Shaping an antibody against a RelE/StbE family toxin

A tryptophan on a strand, just ahead of a helix bearing both greasy and charged side chains, is the landmark of this site. The target is a type II toxin-antitoxin mRNA interferase of the RelE/StbE family, from Labrys, and the binder is an antibody Fv. Every structure and binding outcome here is computed, not measured.

Target sequence: MQVRWTTPALSDIEHIHAWHKPHSEHDAAKLVSRLRERAESLAALPKQGRPGRVAGTRELTVSGTSYLILYRLRGDYVDLLRVLHTRQQWPLKS

Starting design: VH: EVQLVESGGGLVQPGGSLRLSCAASGFSVRVKTMHWVRQAPGKGLEWVASILSLLILTSYADSVKGRFTISADTSKNTAYLQMNSLRAEDTAVYYCARDILSDTKFFIGYWGQGTLVTVSS VL: DIQMTQSPSSLSASVGDRVTITCRASQSISNNLAWYQQKPGKAPKLLIYSYNTLQSGVPSRFSGSRSGTDFTLTISSLQPEDFATYYCQQTDENNPLLITFGQGTKVEIK

Co-folded model of the target and the binder:
Amino acid sequence: MQVRWTTPALSDIEHIHAWHKPHSEHDAAKLVSRLRERAESLAALPKQGRPGRVAGTRELTVSGTSYLILYRLRGDYVDLLRVLHTRQQWPLKS
Amino acid sequence: EVQLVESGGGLVQPGGSLRLSCAASGFSVRVKTMHWVRQAPGKGLEWVASILSLLILTSYADSVKGRFTISADTSKNTAYLQMNSLRAEDTAVYYCARDILSDTKFFIGYWGQGTLVTVSS
Amino acid sequence: DIQMTQSPSSLSASVGDRVTITCRASQSISNNLAWYQQKPGKAPKLLIYSYNTLQSGVPSRFSGSRSGTDFTLTISSLQPEDFATYYCQQTDENNPLLITFGQGTKVEIK
Repeated sequence: MQVRWTTPALSDIEHIHAWHKPHSEHDAAKLVSRLRERAESLAALPKQGRPGRVAGTRELTVSGTSYLILYRLRGDYVDLLRVLHTRQQWPLKS
Repeated sequence: EVQLVESGGGLVQPGGSLRLSCAASGFSVRVKTMHWVRQAPGKGLEWVASILSLLILTSYADSVKGRFTISADTSKNTAYLQMNSLRAEDTAVYYCARDILSDTKFFIGYWGQGTLVTVSS
Repeated sequence: DIQMTQSPSSLSASVGDRVTITCRASQSISNNLAWYQQKPGKAPKLLIYSYNTLQSGVPSRFSGSRSGTDFTLTISSLQPEDFATYYCQQTDENNPLLITFGQGTKVEIK
């Protein structure tokens, strides 16, 4: 399958990088690299994440981090929807 | 201040190659999406390629896939467009561009001055 | 791929006129549309992003609106400096590194 980064997921990664960069640019880069590698592994193993809190989605916890990847399977695509902190409230209440 | 300066344009024969450079200042090319957009004489804007180095993501217009390669050197804060197997229809002004804000990645906010590529026998 | 149909291809107008330019997407693109102004020999300039958000420094006579897949740029009272070519631009929310421009609308002095 082919992995696609949606705009919200790209925004999440950029925000995560920006938040960590002042503490350690090196550690921020390592974190983003780890998140990217784990997300891209879904191309070969698209069902490795658990069924998500929202119907039709899946969640992949990224070991060694405080983050998970929210994604959806659509045709030949794995759509990366969000990258969320595991303590972050989601979905957001209206 | 954000600045983008293209260089490397010129006259080249069909089948030839050129490498365009985009020297960036005021931000890191690693964390912003960079684009190449071209404009043939008297014609409209055509997107060519994009790169987001932070995630090792690239994307290409169908018209240039397999012939053009976008890249970036973060240590030089410079994006590149390697253009191979050039054709007459590749004749254009080539603009380097960057997204407007960190969280509005789909919209180009900054443009360079452009560099002219002429592909002619 | 998402196609953008921009209309008209050109128009003639006088200073003070209300000018309307339309882009239609071939399918839903959510709010993922921007408008650019380009003068001869110059790089494009961002006017509006997210279909209706004015870029900093852009005069308030420029506005954007949406009805379904139809997006509209409006210049409420055309000024001499507004004679230019205008482009819309979209991205696919599911593939945001893939960009499409409309073919352009040239606004000329009547």

Binder residues are marked heavy or light and numbered sequentially along each chain; unmarked residues are the target's. Initially, heavy Leu54, Leu55, Ile56 and Leu57 in CDR-H2 cover target Trp5, Ile13, His17, Val32 and Arg36. Heavy Lys32 pairs with Glu14, while both CDR3 loops meet Thr7. Each mutant is made from the best design so far, the incumbent.

The mutant bearing heavy Leu54 to Val, heavy Ser102 to Glu and light Glu93 to Tyr is predicted to engage far less tightly than the starting design. Heavy Leu54 normally rests on His17 and Val32, and heavy Ser102 lies near Glu14. Shortened reach and charge repulsion are plausible causes, but the mutant cannot be placed reliably.

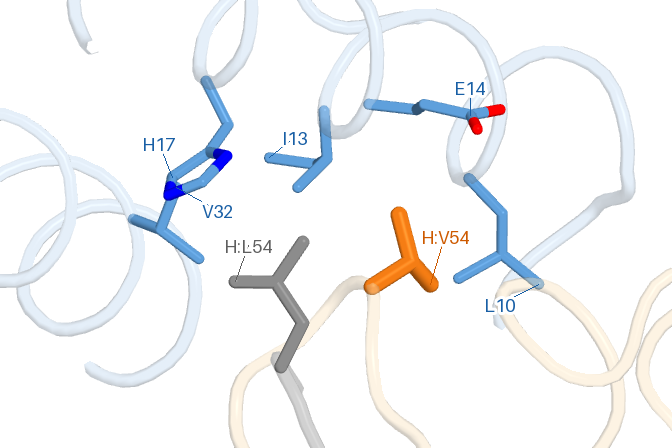
Heavy Leu54 to Val near His17 and Val32, with the old side chain gray, the new orange and target residues blue. The close-ups each come from a single predicted structure, whose polar contacts are dashed; the discussion ignores those that don't recur across predictions.

If the binder takes on heavy Arg30 to Gly, heavy Ser102 to Asp and light Glu93 to Gly, its predicted engagement is impaired. Its placement is again uncertain. Another acid near Glu14 may be unwelcome, and glycine may loosen the backbone through which light Glu93 hydrogen-bonds to Thr7.

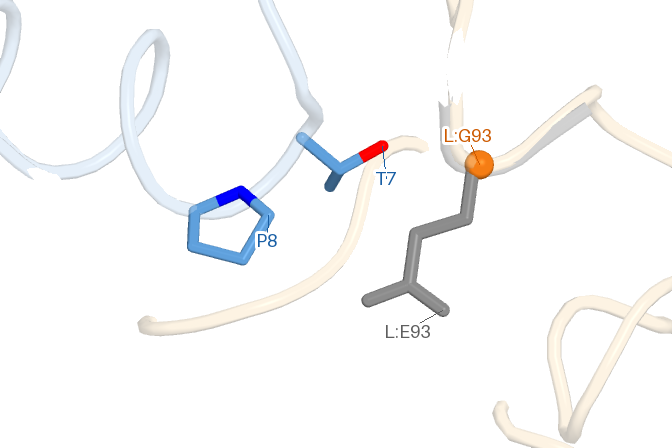
Light Glu93 to Gly beside Thr7 and Pro8.

Given heavy Phe106 to Tyr and light Asn94 to Tyr, the binder is expected to bind better. Heavy Tyr106 keeps the Thr7 contact, adds Leu10 and Ser11, and hydrogen-bonds to Glu14. Where asparagine only grazes the target, light Tyr94 lies against Arg4, Thr6 and Asp79 and bonds to Arg72 and Arg74. A ring with a polar tip seems to suit both surfaces, and both changes are kept.

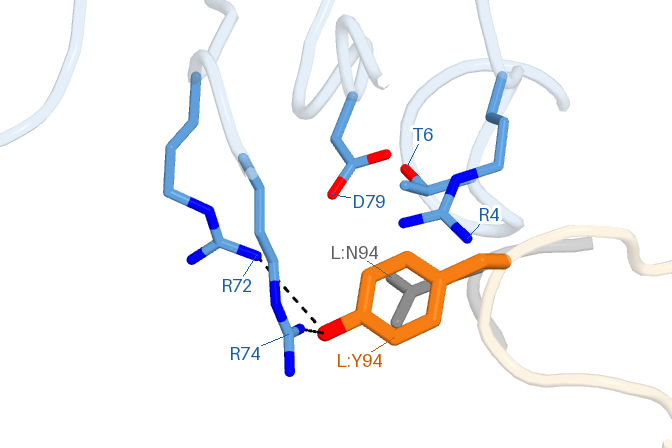
Light Asn94 to Tyr among Arg4, Thr6, Arg72, Arg74 and Asp79.

Following heavy Leu52 to Ile, heavy Leu54 to Gly and heavy Ile56 to Gln, modelled binding is far weaker. The original side chains cover Leu10, Ile13, His17, Val32 and Arg36. No dependable structure emerges, but stripping hydrophobic bulk from CDR-H2 probably undermines that cover.

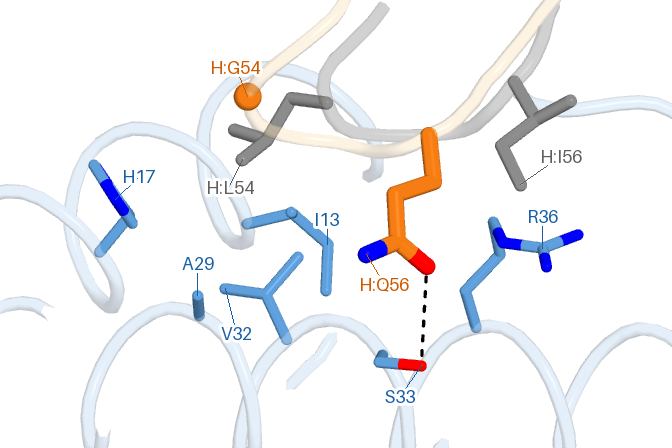
Heavy Leu54 to Gly and Ile56 to Gln near target Ile13, His17, Val32 and Arg36.

The mutant bearing heavy Leu54 to Ile and heavy Leu101 to Lys is predicted to engage more tightly, and becomes the incumbent. The isoleucine retains His17 and Val32, though not Ile13, and heavy Val31 now meets His17. The lysine stays against Glu14 and turns packing on His15 into a hydrogen bond. A positive side chain plausibly suits this acidic spot better than leucine.

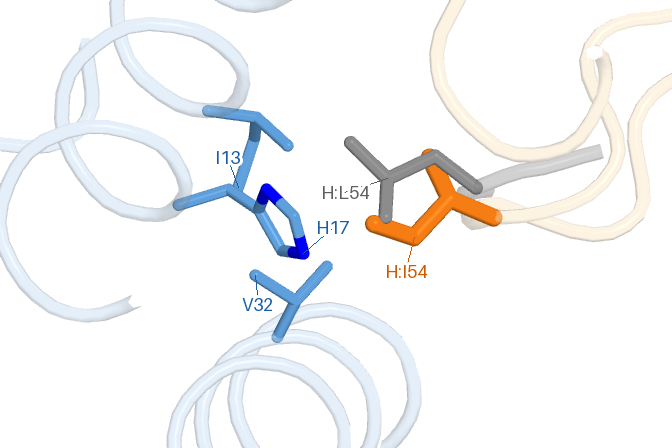
Heavy Leu54 to Ile beside Ile13, His17 and Val32.

If the binder takes on heavy Ile54 to Leu and light Tyr94 to Ser, engagement is expected to suffer. Leucine touches the same residues as isoleucine, whereas serine gives up the ring's packing and the Arg72 bond, making it the likelier cause.

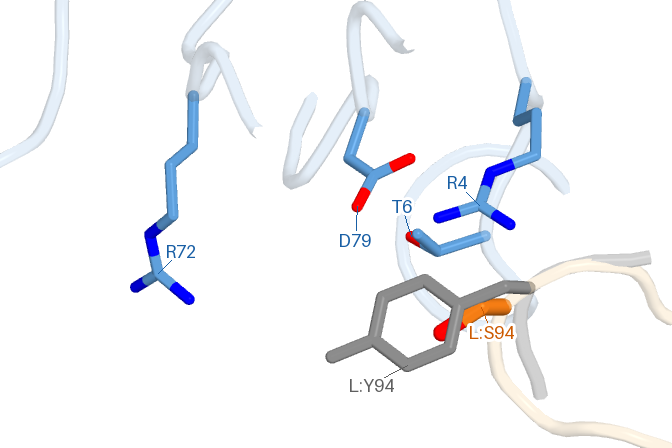
Light Tyr94 to Ser near Arg4, Thr6, Arg72 and Asp79.

Given heavy Tyr106 to Asn and light Tyr94 to Asp, the binder is predicted to bind far worse. The new contacts are uncertain, but short polar groups presumably cannot replace two rings, one on the helix and one on the strands.

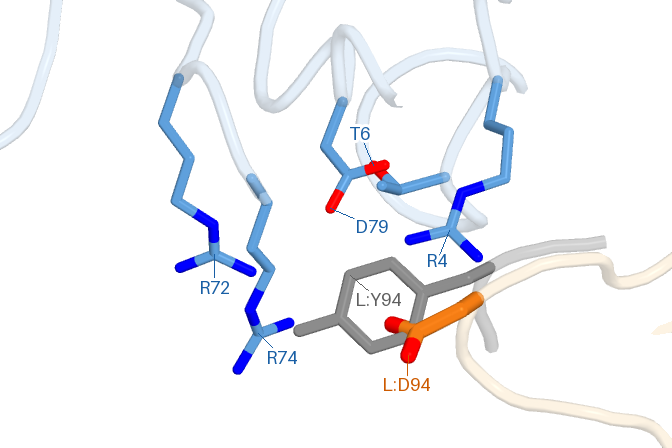
Light Tyr94 to Asp among Arg4, Arg72, Arg74 and Asp79.

Following heavy Ile56 to Glu, heavy Thr104 to Tyr and light Asn32 to Tyr, computed binding is stronger. The glutamate preserves packing against Arg36 and adds a salt bridge to it. Heavy Tyr104 covers Pro8 and Ser11 as threonine does, and light Tyr32 newly reaches Thr7. Charge pairing and added surface may both help, and all three changes carry forward.

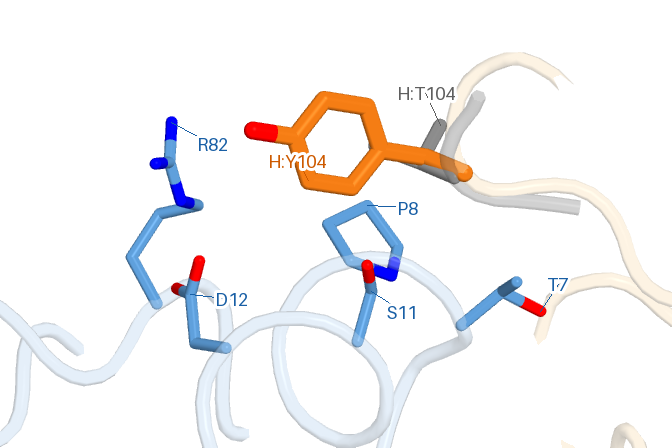
Heavy Thr104 to Tyr near Pro8, Ser11 and Arg82.

The mutant bearing heavy Tyr106 to Asn and light Tyr94 to Arg is predicted to engage less tightly than the incumbent. The asparagine loses hold of the helix, and the arginine brings positive charge close to Arg4 and Arg74, probably repelling them. The bridge from heavy Lys32 to Glu14 also disappears.

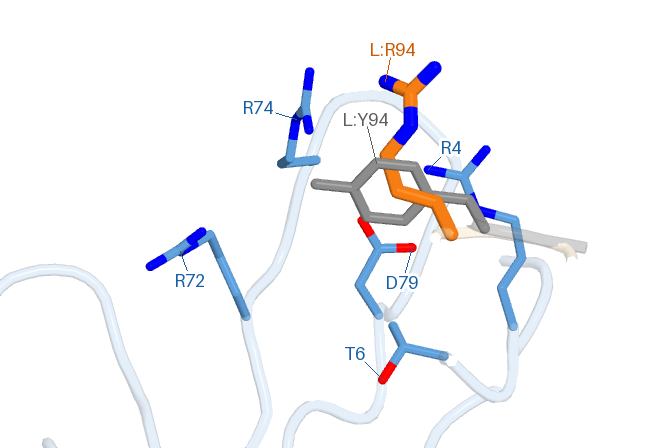
Light Tyr94 to Arg among Arg4, Arg72 and Arg74.

If the binder takes on heavy Lys101 to Arg and light Tyr32 to Ser, predicted engagement is roughly preserved, and the incumbent stays. Arginine forms a salt bridge with Glu14, which lysine only brushes in the incumbent's model, while serine loses Thr7. Gain and loss may cancel, or both may be small.

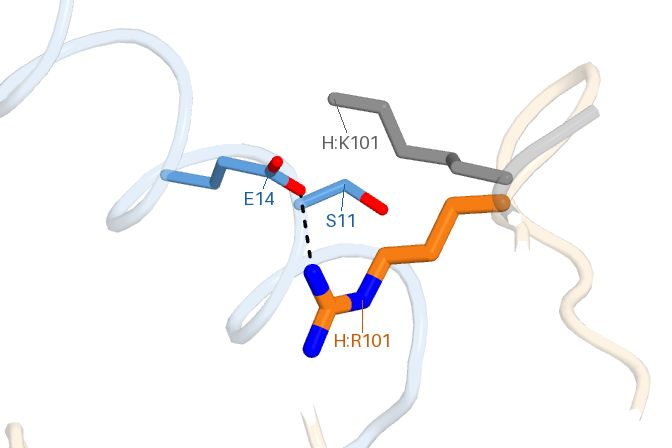
Heavy Lys101 to Arg beside Ser11 and Glu14.

Given heavy Lys32 to Tyr, light Tyr32 to Gln and light Pro96 to His, the binder is expected to bind far worse. The changes remove a charge partner for Glu14, a ring on Thr7, and a proline fitted against Thr7 and Leu10. Without a trustworthy structure, the blame cannot be divided.

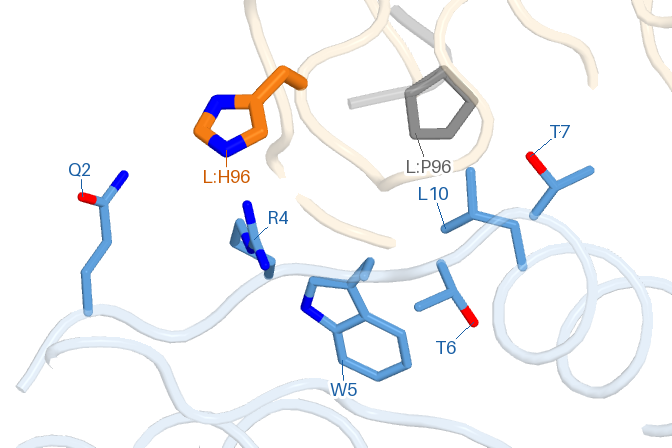
Light Pro96 to His, laid onto the earlier design's pose, near Trp5, Thr7 and Leu10.

Following heavy Ile100 to Phe, heavy Asp103 to Gly and light Ser30 to Gly, modelled binding is stronger, and all three are kept. None of these positions holds the target firmly before or after, so direct contacts do not explain the gain. Glycine may let CDR-H3 settle, since heavy Lys101 gains a hydrogen bond to Ser11 and heavy Tyr104 a backbone bond to Thr7.

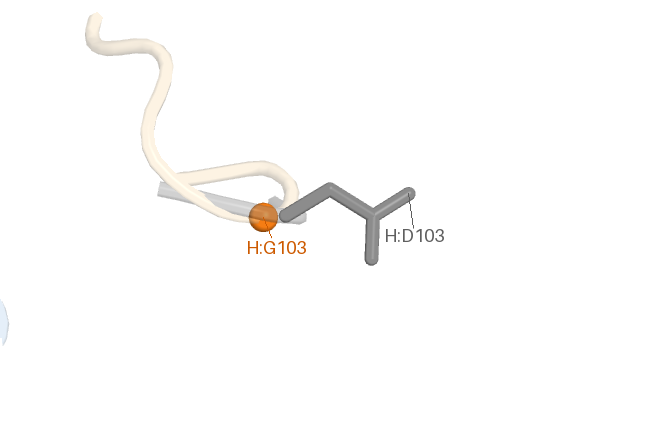
Heavy Asp103 to Gly, with no target residue close enough to draw.

The mutant bearing light Glu93 to Thr and light Pro96 to Met is predicted to engage less tightly. Threonine keeps the backbone bond to Thr7, but methionine retains only Leu10 of proline's two partners, and heavy Leu52 and Tyr106 both lose target Leu10. Proline's compact, rigid ring may help seat its neighbours.

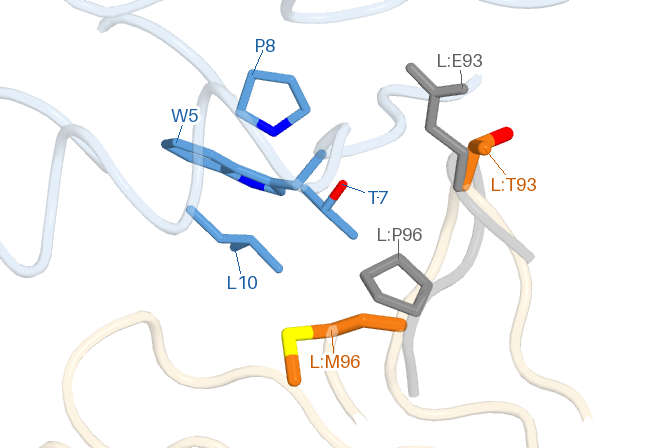
Light Glu93 to Thr and Pro96 to Met near target Thr7 and Leu10.

If the binder takes on heavy Val31 to Asn, heavy Tyr104 to Glu and light Tyr94 to Phe, computed engagement is greatly impaired. Asparagine trades packing on His17 for a hydrogen bond. Glutamate bridges to Arg82 but sits near the like-charged Asp12. Phenylalanine keeps only Thr6, suggesting that tyrosine's hydroxyl helps anchor the ring.

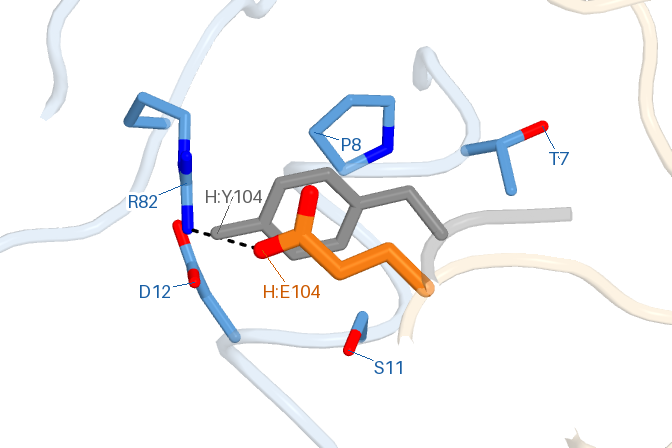
Heavy Tyr104 to Glu near Pro8, Ser11, Asp12 and Arg82.

Given heavy Leu57 to Phe, light Tyr94 to Asp and light Pro96 to Gly, the binder is predicted to bind far worse. Phenylalanine rests on Trp5 as leucine does. Aspartate pairs with Arg72 and Arg74 but approaches Asp79, and glycine exchanges packing on Thr7 and Leu10 for a backbone bond to Trp5. The new polar contacts apparently cannot repay the lost packing.

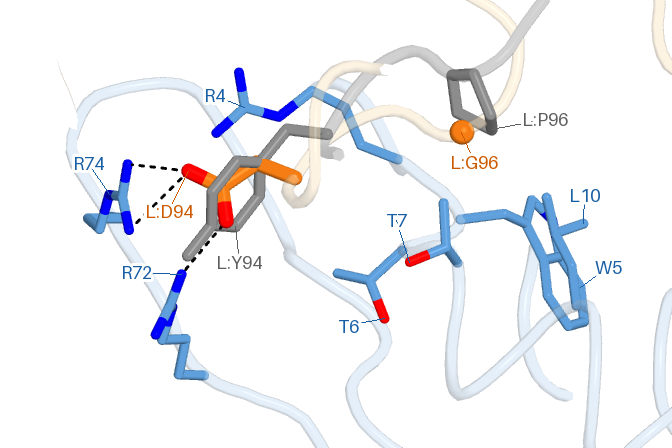
Light Tyr94 to Asp and Pro96 to Gly near target Trp5, Leu10, Arg72 and Arg74.

Following heavy Val31 to Asn and heavy Leu52 to Ile, modelled binding is weaker. Isoleucine still meets Leu10, but asparagine only skims His17. Heavy Lys32 loses its bridge to Glu14 and heavy Asp99 ends up near that acid, so small changes may upset charge pairing nearby.

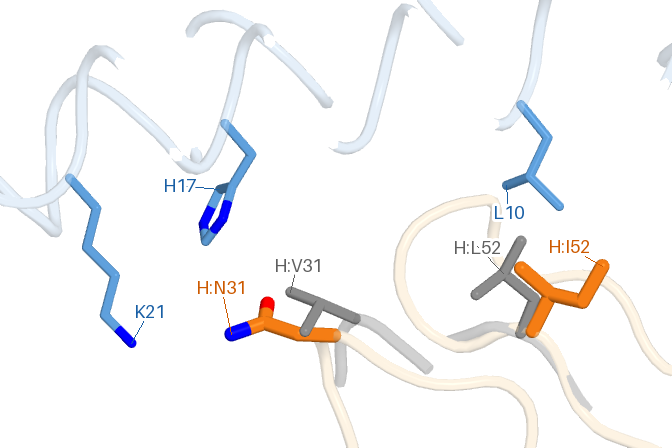
Heavy Val31 to Asn and Leu52 to Ile near target Leu10, His17 and Lys21.

The mutant bearing heavy Tyr106 to Phe and light Tyr94 to Asn is predicted to engage far less tightly. With these starting residues restored, phenylalanine touches only Thr7, without the bonds to Ser11 and Glu14, and asparagine scarcely reaches the strands. This supports the tyrosines as a pair without separating their contributions.

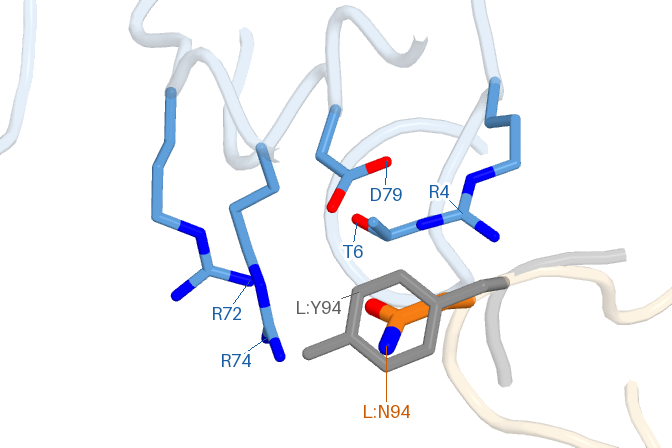
Light Tyr94 to Asn among Arg4, Thr6, Arg72 and Asp79.

The best design overall is the incumbent completed by heavy Phe100, heavy Gly103 and light Gly30, and it is predicted to bind far better than the start, with a confidently modelled interface.

Final design: VH: EVQLVESGGGLVQPGGSLRLSCAASGFSVRVKTMHWVRQAPGKGLEWVASILSILELTSYADSVKGRFTISADTSKNTAYLQMNSLRAEDTAVYYCARDFKSGYKYFIGYWGQGTLVTVSS VL: DIQMTQSPSSLSASVGDRVTITCRASQSIGNYLAWYQQKPGKAPKLLIYSYNTLQSGVPSRFSGSRSGTDFTLTISSLQPEDFATYYCQQTDEYNPLLITFGQGTKVEIK

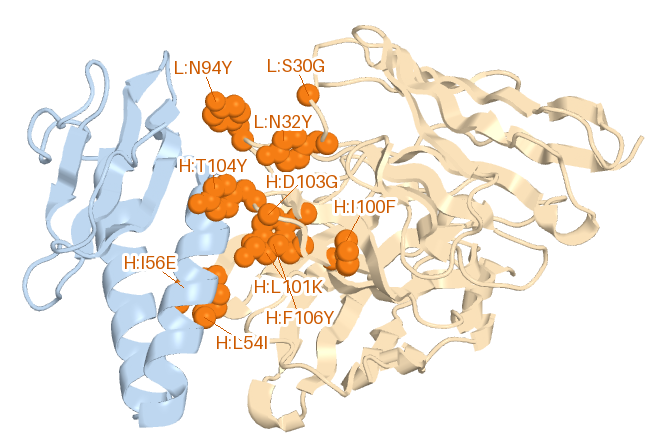
The final complex, with the target pale blue, the binder pale orange and side chains that differ from the start as orange spheres.

The predictions favor tyrosines where packing and hydrogen bonding meet: light 94 on the arginine-rich strands, and heavy 104 and 106 along the helix. They favor positive side chains at heavy 32 and 101 around Glu14, and an acid at heavy 56 facing Arg36. Aliphatic residues at heavy 31, 52, 54, 55 and 57 cover the patch formed by Trp5, Leu10, Ile13, His17 and Val32, while light Pro96 and the backbone of light 93 hold Thr7.

Because the changes come in groups, each preference is an inference. The predictions argue against shrinking the hydrophobic cover, replacing light Pro96, adding acids near Glu14 or Asp12, and putting either charge at light 94, where the target presents both.